Student: What are the two sequences?

Tutor: The target is a xylose isomerase-like TIM barrel domain-containing protein: MRRLQVYQSLWSMQPHDASGEVLPLDRVAGMVADAGYAGLAIDLGAADVEVAHAVRPHLEREGLTPLIVAFPRSVESLRETLIMAQDFGAPYVNVVGQVFPLTVEGAIPIIRKWIEMSDQIGMPVHFETHRNCITNDLFATLSMLDAIPEMRLAADLSHYMVDREFKLPLAKWERDLMSRCLARADSFQGRIASRQQIQLQIDFPQHAKWVTLFQEFWLEGLADWRVRNAQGDVVFLCELGPPEYAMTGGDGREMSNRWEEALKIKAMTERIWADLGGNT

The starting design is a minibinder of 91 residues: DDDDDDDFFDDDGSRVTRVAMVLARVLLRYYEDRLDDDDDDDDEDERRFARGRVQDLRAFLRLLARNRNSDDPSAPAQNRRILRILQRMAE

Modelled complex:
């Protein structure tokens, strides 16, 4: 049986300013479970490791799986995160690598060492397609993927839309580059970007073309994942960041509701999964 | 400037959809025949794989047909991506 598992992110549930209420972690876990999510991501770039430990018993009580998003600043520092993630029972570690080689040739041994650690510990690693990290550049990442057949991605293609300033409609060659990333993805993230804005309000009429494009990406990626896997779970992470990812108006208020938008993206993904044949 | 463009989309993507549907039907028949062979089925994992393929191929046929009849401007591109996935499945 192949199952879609939709996750929420703790980072996505942070208030948009310092005067906003910080939700108690037991209430976060309850809300996430009641909404029908399968798990909760803890972003270690936004929260300390102590927060992951603090939320863990609440996730266990609610039957939610933790997912660790890691930002290793050295090759060796990923090791302790992988060990923790395995102890937590995470499905994989989402890596936003903070080691900055100057070349693809320099990046390859770094990625290989992280994969070796993953294999030694028995905790899968997915490298996120993300700005300001080792996978920052689309072309360099495609070259790394070619050189490292075992390298797997977490596809957050919003970052590449902005980094490449992709104009719609995408040229065939541009769309084919996205397809190459999707064919190597073992997990997916639900953030919709334009060419200049990393996180769009999904109900604004002017954003409809981008919403359509990302649903195409998610359908292709999930369909390809099903073809490659006879069984197992695929994670789709609804990760919508607070400001400055979220746009605010002149009054400082967010222009849309991230919790409600994440639920809409969850519904889109569940409809796509049902269209692909559902849990089979 | 390139001859391949006219051959690739002669009639607004209808050729892509027809090719994709033919390929999906051929693959579907292949896996349905494997599931119908009771005497030589020696592995439940192989039957599970074939059942998954059958379900995926039926879903692809529904999507291809729905997109063929759609006014959504993304529908032809989606059918082209489905064809690419079917081609990889056939390898």
């Amino acid at each position: 049986m192949r199952r879609l598992q939709v996750y929420q992110s703790l980072w996505s549930m942070q208030p948009h300013d310092a005067s906003g209420e910080v939700l108690p972690l037991d209430r976060v876990a309850g809300m996430v479970a009641d909404a029908g999510y399968a798990g909760l991501a803890i972003d270690l770039g936004a929260a300390d490791v102590e927060v992951a430990h603090a939320v863990r018993p609440h996730l266990e009580r609610e039957g939610l799986t933790p997912l660790i998003v890691a930002f290793p600043r050295s090759v060796e520092s990923l090791r302790e995160t992988l060990i923790m993630a395995q102890d937590f029972g995470a499905p994989y570690v989402n890596v936003v690598g903070q080691v900055f080689p100057l070349t693809v040739e320099g990046a390859i041994p770094i990625i290989r060492k992280w994969i070796e650690m993953s294999d030694q510990i028995g905790m899968p690693v997915h490298f996120e397609t993300h700005r300001n990290c080792i996978t920052n550049d689309l072309f360099a990442t495609l070259s790394m993927l070619d050189a490292i057949p075992e390298m797997r991605l977490a596809a957050d293609l919003s970052h590449y839309m902005v980094d490449r300033e992709f104009k719609l409609p995408l040229a065939k060659w541009e769309r084919d580059l996205m397809s190459r990333c999707l064919a190597r993805a073992d997990s997916f993230q639900g953030r919709i970007a334009s060419r200049q804005q990393i996180q769009l309000q999904i109900d604004f009429p002017q954003h409809a073309k981008w919403v359509t494009l990302f649903q195409e990406f998610w359908l292709e990626g999930l369909a390809d994942w099903r073809v490659r896997n006879a069984q197992g779970d695929v994670v789709f992470l609804c990760e919508l960041g607070p400001p400055e990812y979220a746009m605010t108006g002149g009054d400082g208020r967010e222009m849309s509701n991230r919790w409600e938008e994440a639920l809409k993206i969850k519904a889109m993904t569940e409809r796509i999964w049902a269209d692909l044949g559902g849990n089979t | 400037d390139d001859d391949d463009d006219d051959d690739f989309f002669d009639d607004d993507g209808s050729r892509v959809t027809r090719v994709a549907m033919v390929l999906a039907r051929v693959l579907l028949r292949y896996y349905e025949d494997r599931l119908d062979d009771d005497d030589d089925d020696d592995d439940e994992d192989e039957r599970r794989f074939a059942r998954g393929r059958v379900q995926d191929l039926r879903a692809f046929l529904r999507l291809l047909a729905r997109n063929r009849n759609s006014d959504d401007p993304s529908a032809p591109a989606q059918n082209r991506r489905i064809l690419r996935i079917l081609q990889r499945m056939a390898e």

Student: Where does the binder sit?

Tutor: Against a largely helical surface of the target. The binder's second helix reaches target residues R2, A223, R226, V227, D275, L276 and T280. Its third helix lies along an acidic stretch formed by the target's D176, E216, E220 and D224. Nothing here is measured: the structures are predictions, and every effect on binding is a computed judgment of the modelled interface.

Student: What does A77V do, in the binder's third helix?

Tutor: It is predicted to be beneficial. Alanine only grazes the target's E216, and valine does much the same, so the contacts offer little explanation for the gain. V77 becomes part of the working design.

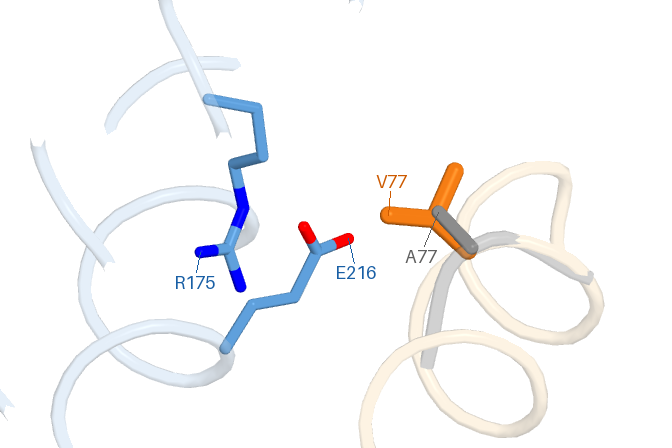
A77V is shown near target R175 and E216, with the old side chain in gray, the new one in orange and the target's residues in blue. Each close-up shows one of several predicted models, with close polar atoms joined by dashes; the text goes by what most predictions agree on, which may be fewer bonds.

Student: And D7N, in a loop near the binder's N-terminus?

Tutor: That mutant ranks lower. D7 has no consistent contact with the target, yet with asparagine there the complex cannot be modelled with confidence. No lost interaction accounts for this, and D7 stays.

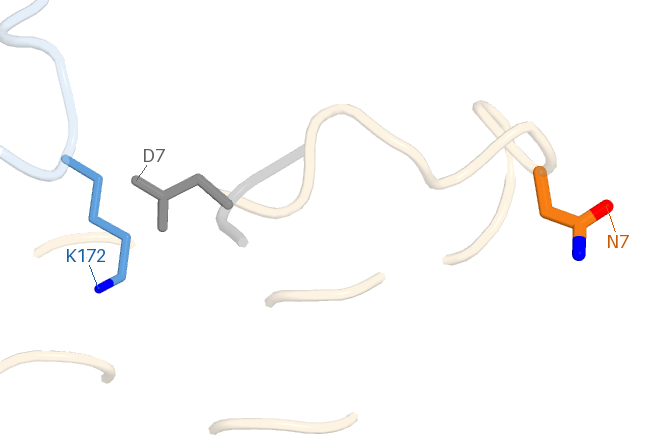
D7N is shown with target K172.

Student: What about G52A, in the second helix?

Tutor: The modelled interaction gets much stronger. Glycine offers only a backbone hydrogen bond to the target's R2, whereas alanine rests its methyl group against the target's A230. That small nonpolar contact may be the reason, and alanine also generally stabilizes a helix better than glycine. A52 joins V77 in the working design.

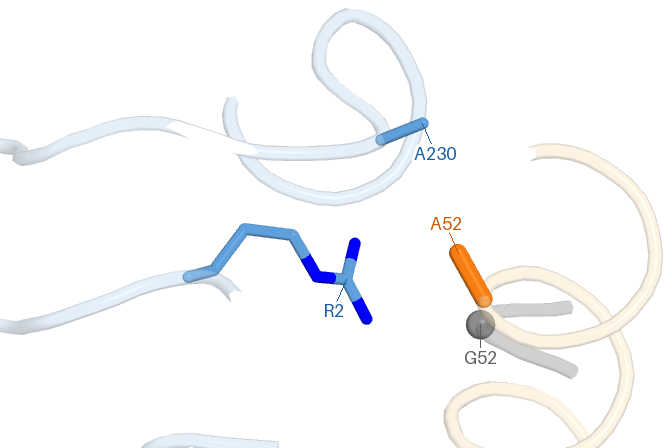
G52A is shown with target R2 and A230.

Student: How does R66Y fare, farther along that helix?

Tutor: It is predicted to be strongly deleterious. Arginine forms a salt bridge with the target's D275. Tyrosine is uncharged and finds no lasting partner, and the binder shifts on the target. Losing the charge pair probably contributes, so the working design keeps R66.

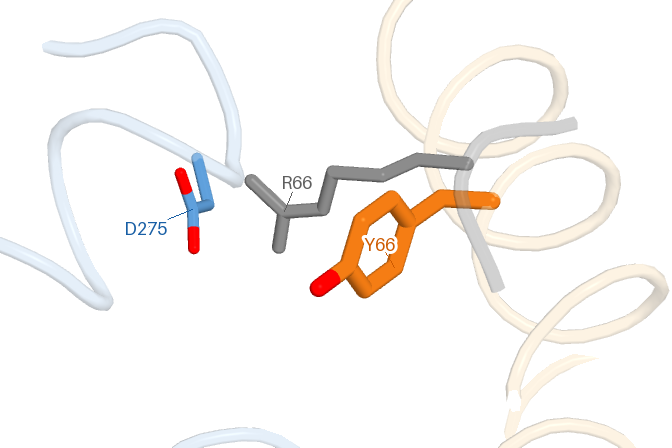
R66Y is shown with target D275.

Student: Suppose A52V and L63I come together, both in the second helix?

Tutor: The pair is expected to hurt. Where alanine sits against the target's A230, valine only brushes A230 and R2. Isoleucine at 63 touches the target's D275 just as leucine does, and the binder's I85 gains contact with target D224 and V227.

Both new side chains branch at the beta carbon, which helices tend to tolerate less well, and valine may fit poorly beside A230. Neither substitution can be blamed individually, and neither is kept.

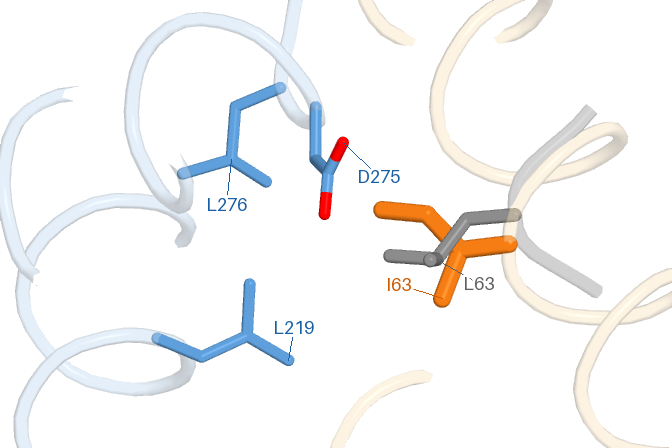
L63I is shown with target L219, D275 and L276.

Student: What happens with F8I in the loop plus R88L in the third helix?

Tutor: This mutant is predicted to bind far more weakly. Position 8 has no regular target contact with either side chain. At 88, arginine's salt bridge to the target's D224 gives way to a faint touch from leucine, while the binder's A52 gains a backbone hydrogen bond to target R2.

The missing salt bridge is the likelier cause, since leucine cannot pair with a carboxylate, but the two substitutions are not separated here. Both are dropped.

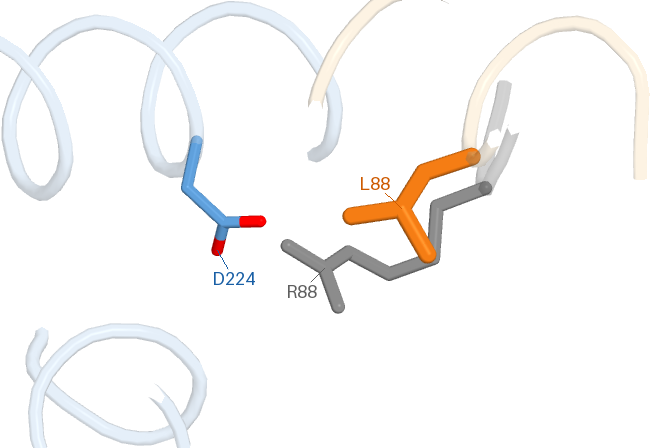
R88L is shown with target D224.

Student: And R66K, back in the second helix?

Tutor: The modelled interaction gets weaker, though the loss is smaller than with tyrosine. Lysine still forms the salt bridge with the target's D275, so charge alone does not explain the preference. Arginine's longer reach and broad guanidinium group may suit that carboxylate better. R66 remains.

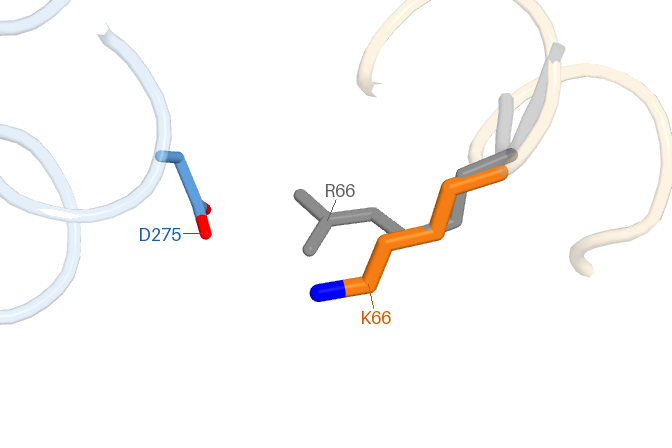
R66K is shown with target D275.

Student: What does F8L do on its own?

Tutor: It is predicted to be neutral. Neither phenylalanine nor leucine engages the target consistently from this loop. The binder's R48 picks up a contact with target A230, without any evident benefit. The result fits the suspicion that R88L drove the earlier loss, although leucine is not isoleucine. The working design is unchanged.

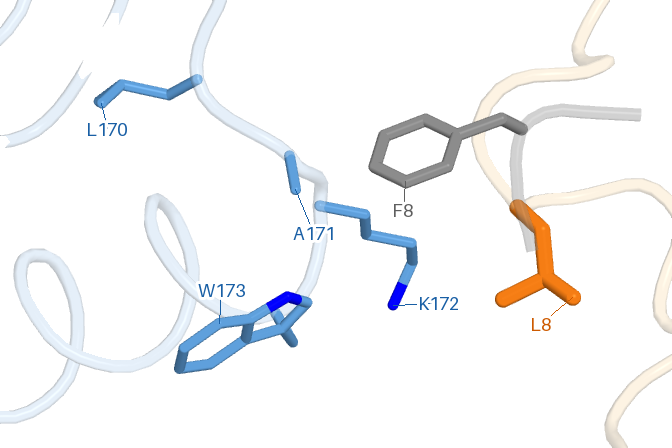
F8L is shown with target L170, A171, K172 and W173.

Student: How about F8Q in the loop with A59E in the second helix?

Tutor: That mutant ranks about the same. Position 8 again lacks a stable partner. Alanine at 59 lies against the target's L276, but glutamate loses that contact and the binder adopts a different pose. A charged group is a poor match for leucine, which might explain the move. Because the pose differs, the tie does not show that glutamate fits the original site. Neither substitution is carried forward.

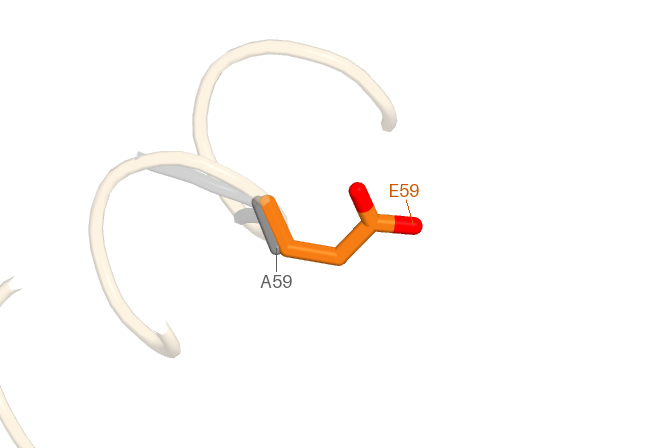
A59E is shown, with no target residue near enough to draw.

Student: What about I85N, in the third helix?

Tutor: It is expected neither to help nor to hurt. Isoleucine leans on the target's E220 and A223. The smaller, polar asparagine holds no contact, and the binder again sits differently. The contacts do not explain why this costs nothing, and the working design retains I85.

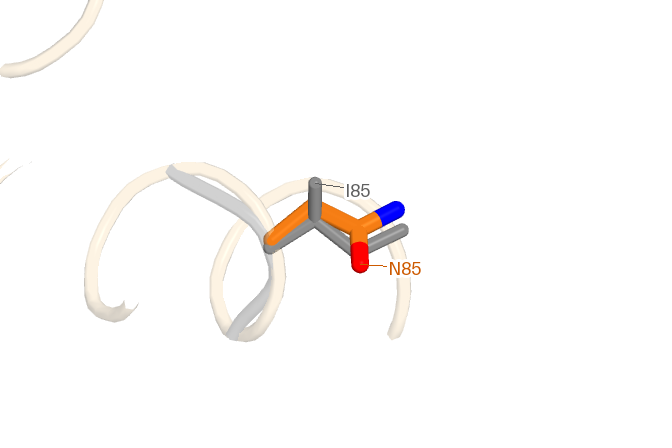
I85N is shown, with no target residue in range to draw.

Student: And A59L, in the second helix?

Tutor: It ranks far lower. Alanine nestles against the target's L276, while the leucine mutant yields no reliable placement of the binder. Leucine would seem a good chemical partner for L276, so space may be the problem. That reading also fits glutamate, another larger side chain with which the original pose is lost. A59 stays.

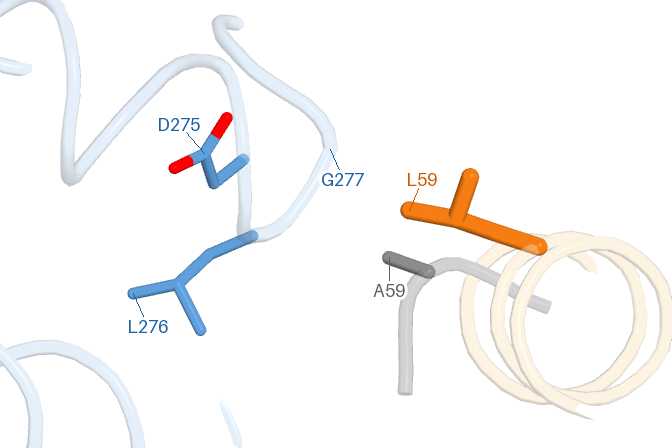
A59L is shown with target D275, L276 and G277.

Student: What comes of D7A, in the N-terminal loop?

Tutor: The predicted effect is neutral. Alanine, like aspartate, makes no persistent target contact. Elsewhere, the binder's A52 gains a backbone hydrogen bond to target R2, and its I85 meets target V227. Since alanine removes the charge without penalty, charge loss is an unlikely explanation for the D7N result. The substitution is not adopted.

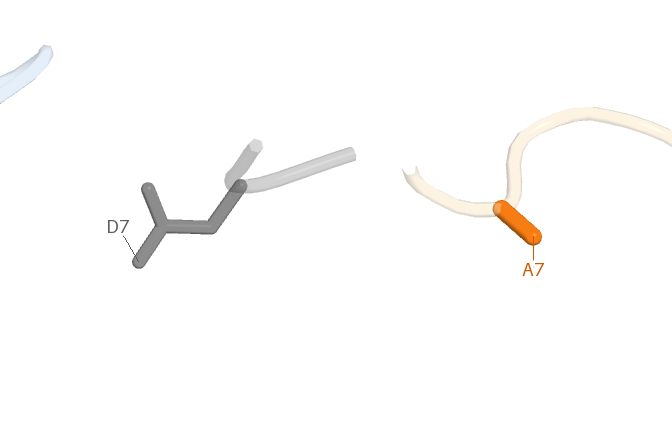
D7A is shown, with no target residue close enough to include.

Student: What if F49K in the second helix is combined with I85V in the third?

Tutor: The mutant is predicted to bind much more tightly. Lysine at 49 only skims the target's A230, as phenylalanine does. The clearer change is at 85, where isoleucine touches target E220 and A223, but valine fits against A223, D224 and V227.

The rest of the interface adjusts too. The binder's R48, D56 and F60 gain packing against target A230, R226 and L276, respectively. Its R81 loses contact with the target's R175, removing a close approach of positive charges.

Student: So is valine responsible?

Tutor: Possibly, since a shorter nonpolar side chain could let the helix settle more snugly. But F49K also replaces an aromatic ring with a charge, and neither substitution appears alone, so the credit belongs to the pair. Both enter the working design.

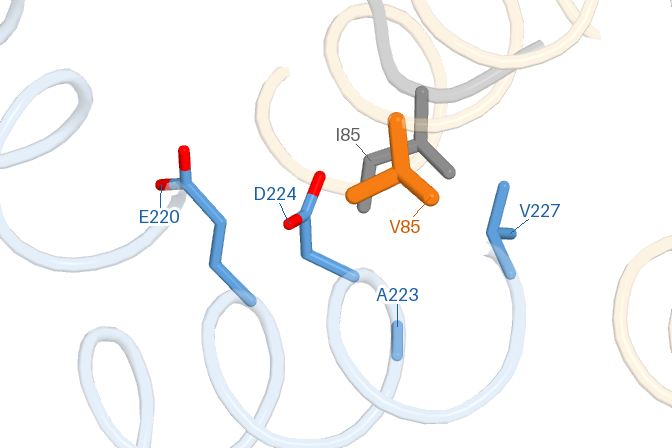
I85V is shown with target E220, A223, D224 and V227.

Student: How does R88E fare in the third helix?

Tutor: It is predicted to be deleterious. In the working design, R88 forms salt bridges with the target's E220 and D224 and lies against A183. Glutamate keeps none of these, and the binder takes another pose. Repulsion from the acidic patch is a plausible cause. Together with the leucine mutant, this suggests that a positive charge is favored here. R88 is retained.

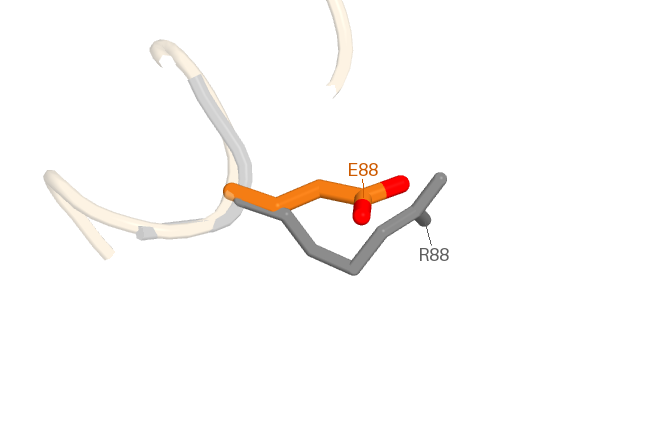
R88E is shown, with no target residue near enough to appear.

Student: And Q55H, in the second helix?

Tutor: The modelled interaction is essentially unchanged. Glutamine touches the target's T280 and hydrogen-bonds to it. Histidine does both, and also contacts target G277, with a hydrogen bond to its backbone. The binder's R84 no longer sits close to the like-charged target R175. These changes look attractive but bring no predicted gain, so Q55 stays.

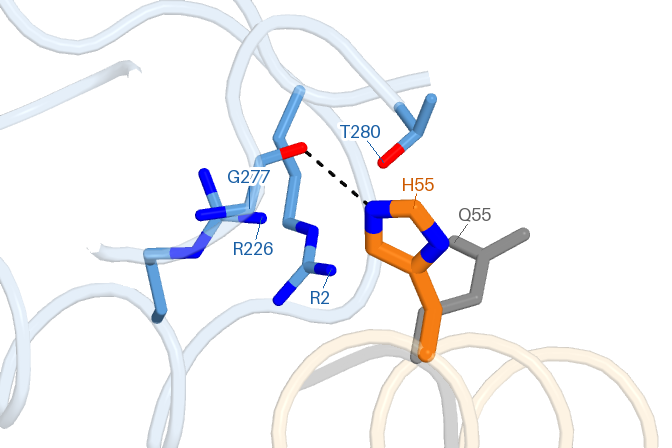
Q55H is shown with target R2, R226, G277 and T280.

Student: Which design ranks best overall?

Tutor: The one carrying F49K, G52A, A77V and I85V. It ranks far higher than the starting design, and its interface is predicted with confidence: DDDDDDDFFDDDGSRVTRVAMVLARVLLRYYEDRLDDDDDDDDEDERRKARARVQDLRAFLRLLARNRNSDDPSAPVQNRRILRVLQRMAE

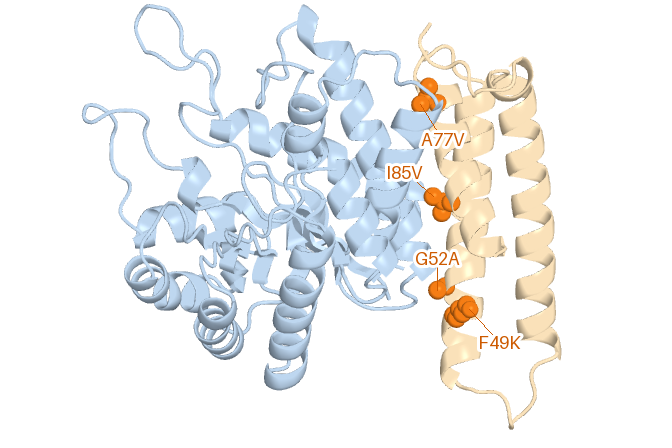
The whole final complex is shown with the target in pale blue, the binder in pale orange and the side chains that differ from the start as orange spheres.

Student: What does this target want from a binder?

Tutor: The predictions favor compact nonpolar side chains where the helices meet the target closely: alanine at binder position 52 against A230, alanine at 59 against L276, and valine at 77 beside E216. Valine at 85, facing A223 and V227, is favored in combination with K49.

They also favor arginine opposite the target's acidic residues, at 66 for D275 and at 88 for E220 and D224. In the final model, the binder's R81 and R84 add salt bridges to that patch, D56 pairs with target R2 and R226, and F60 and M89 supply nonpolar contact, though no substitution tests those positions. Position 55 accepts either glutamine or histidine as a hydrogen-bond partner for T280, and loop positions 7 and 8 offer no predicted gain.

The predictions argue against leucine at 59, asparagine at 7, beta-branched residues at 52 and 63 together, and replacing R88 or R66, where even lysine ranks lower.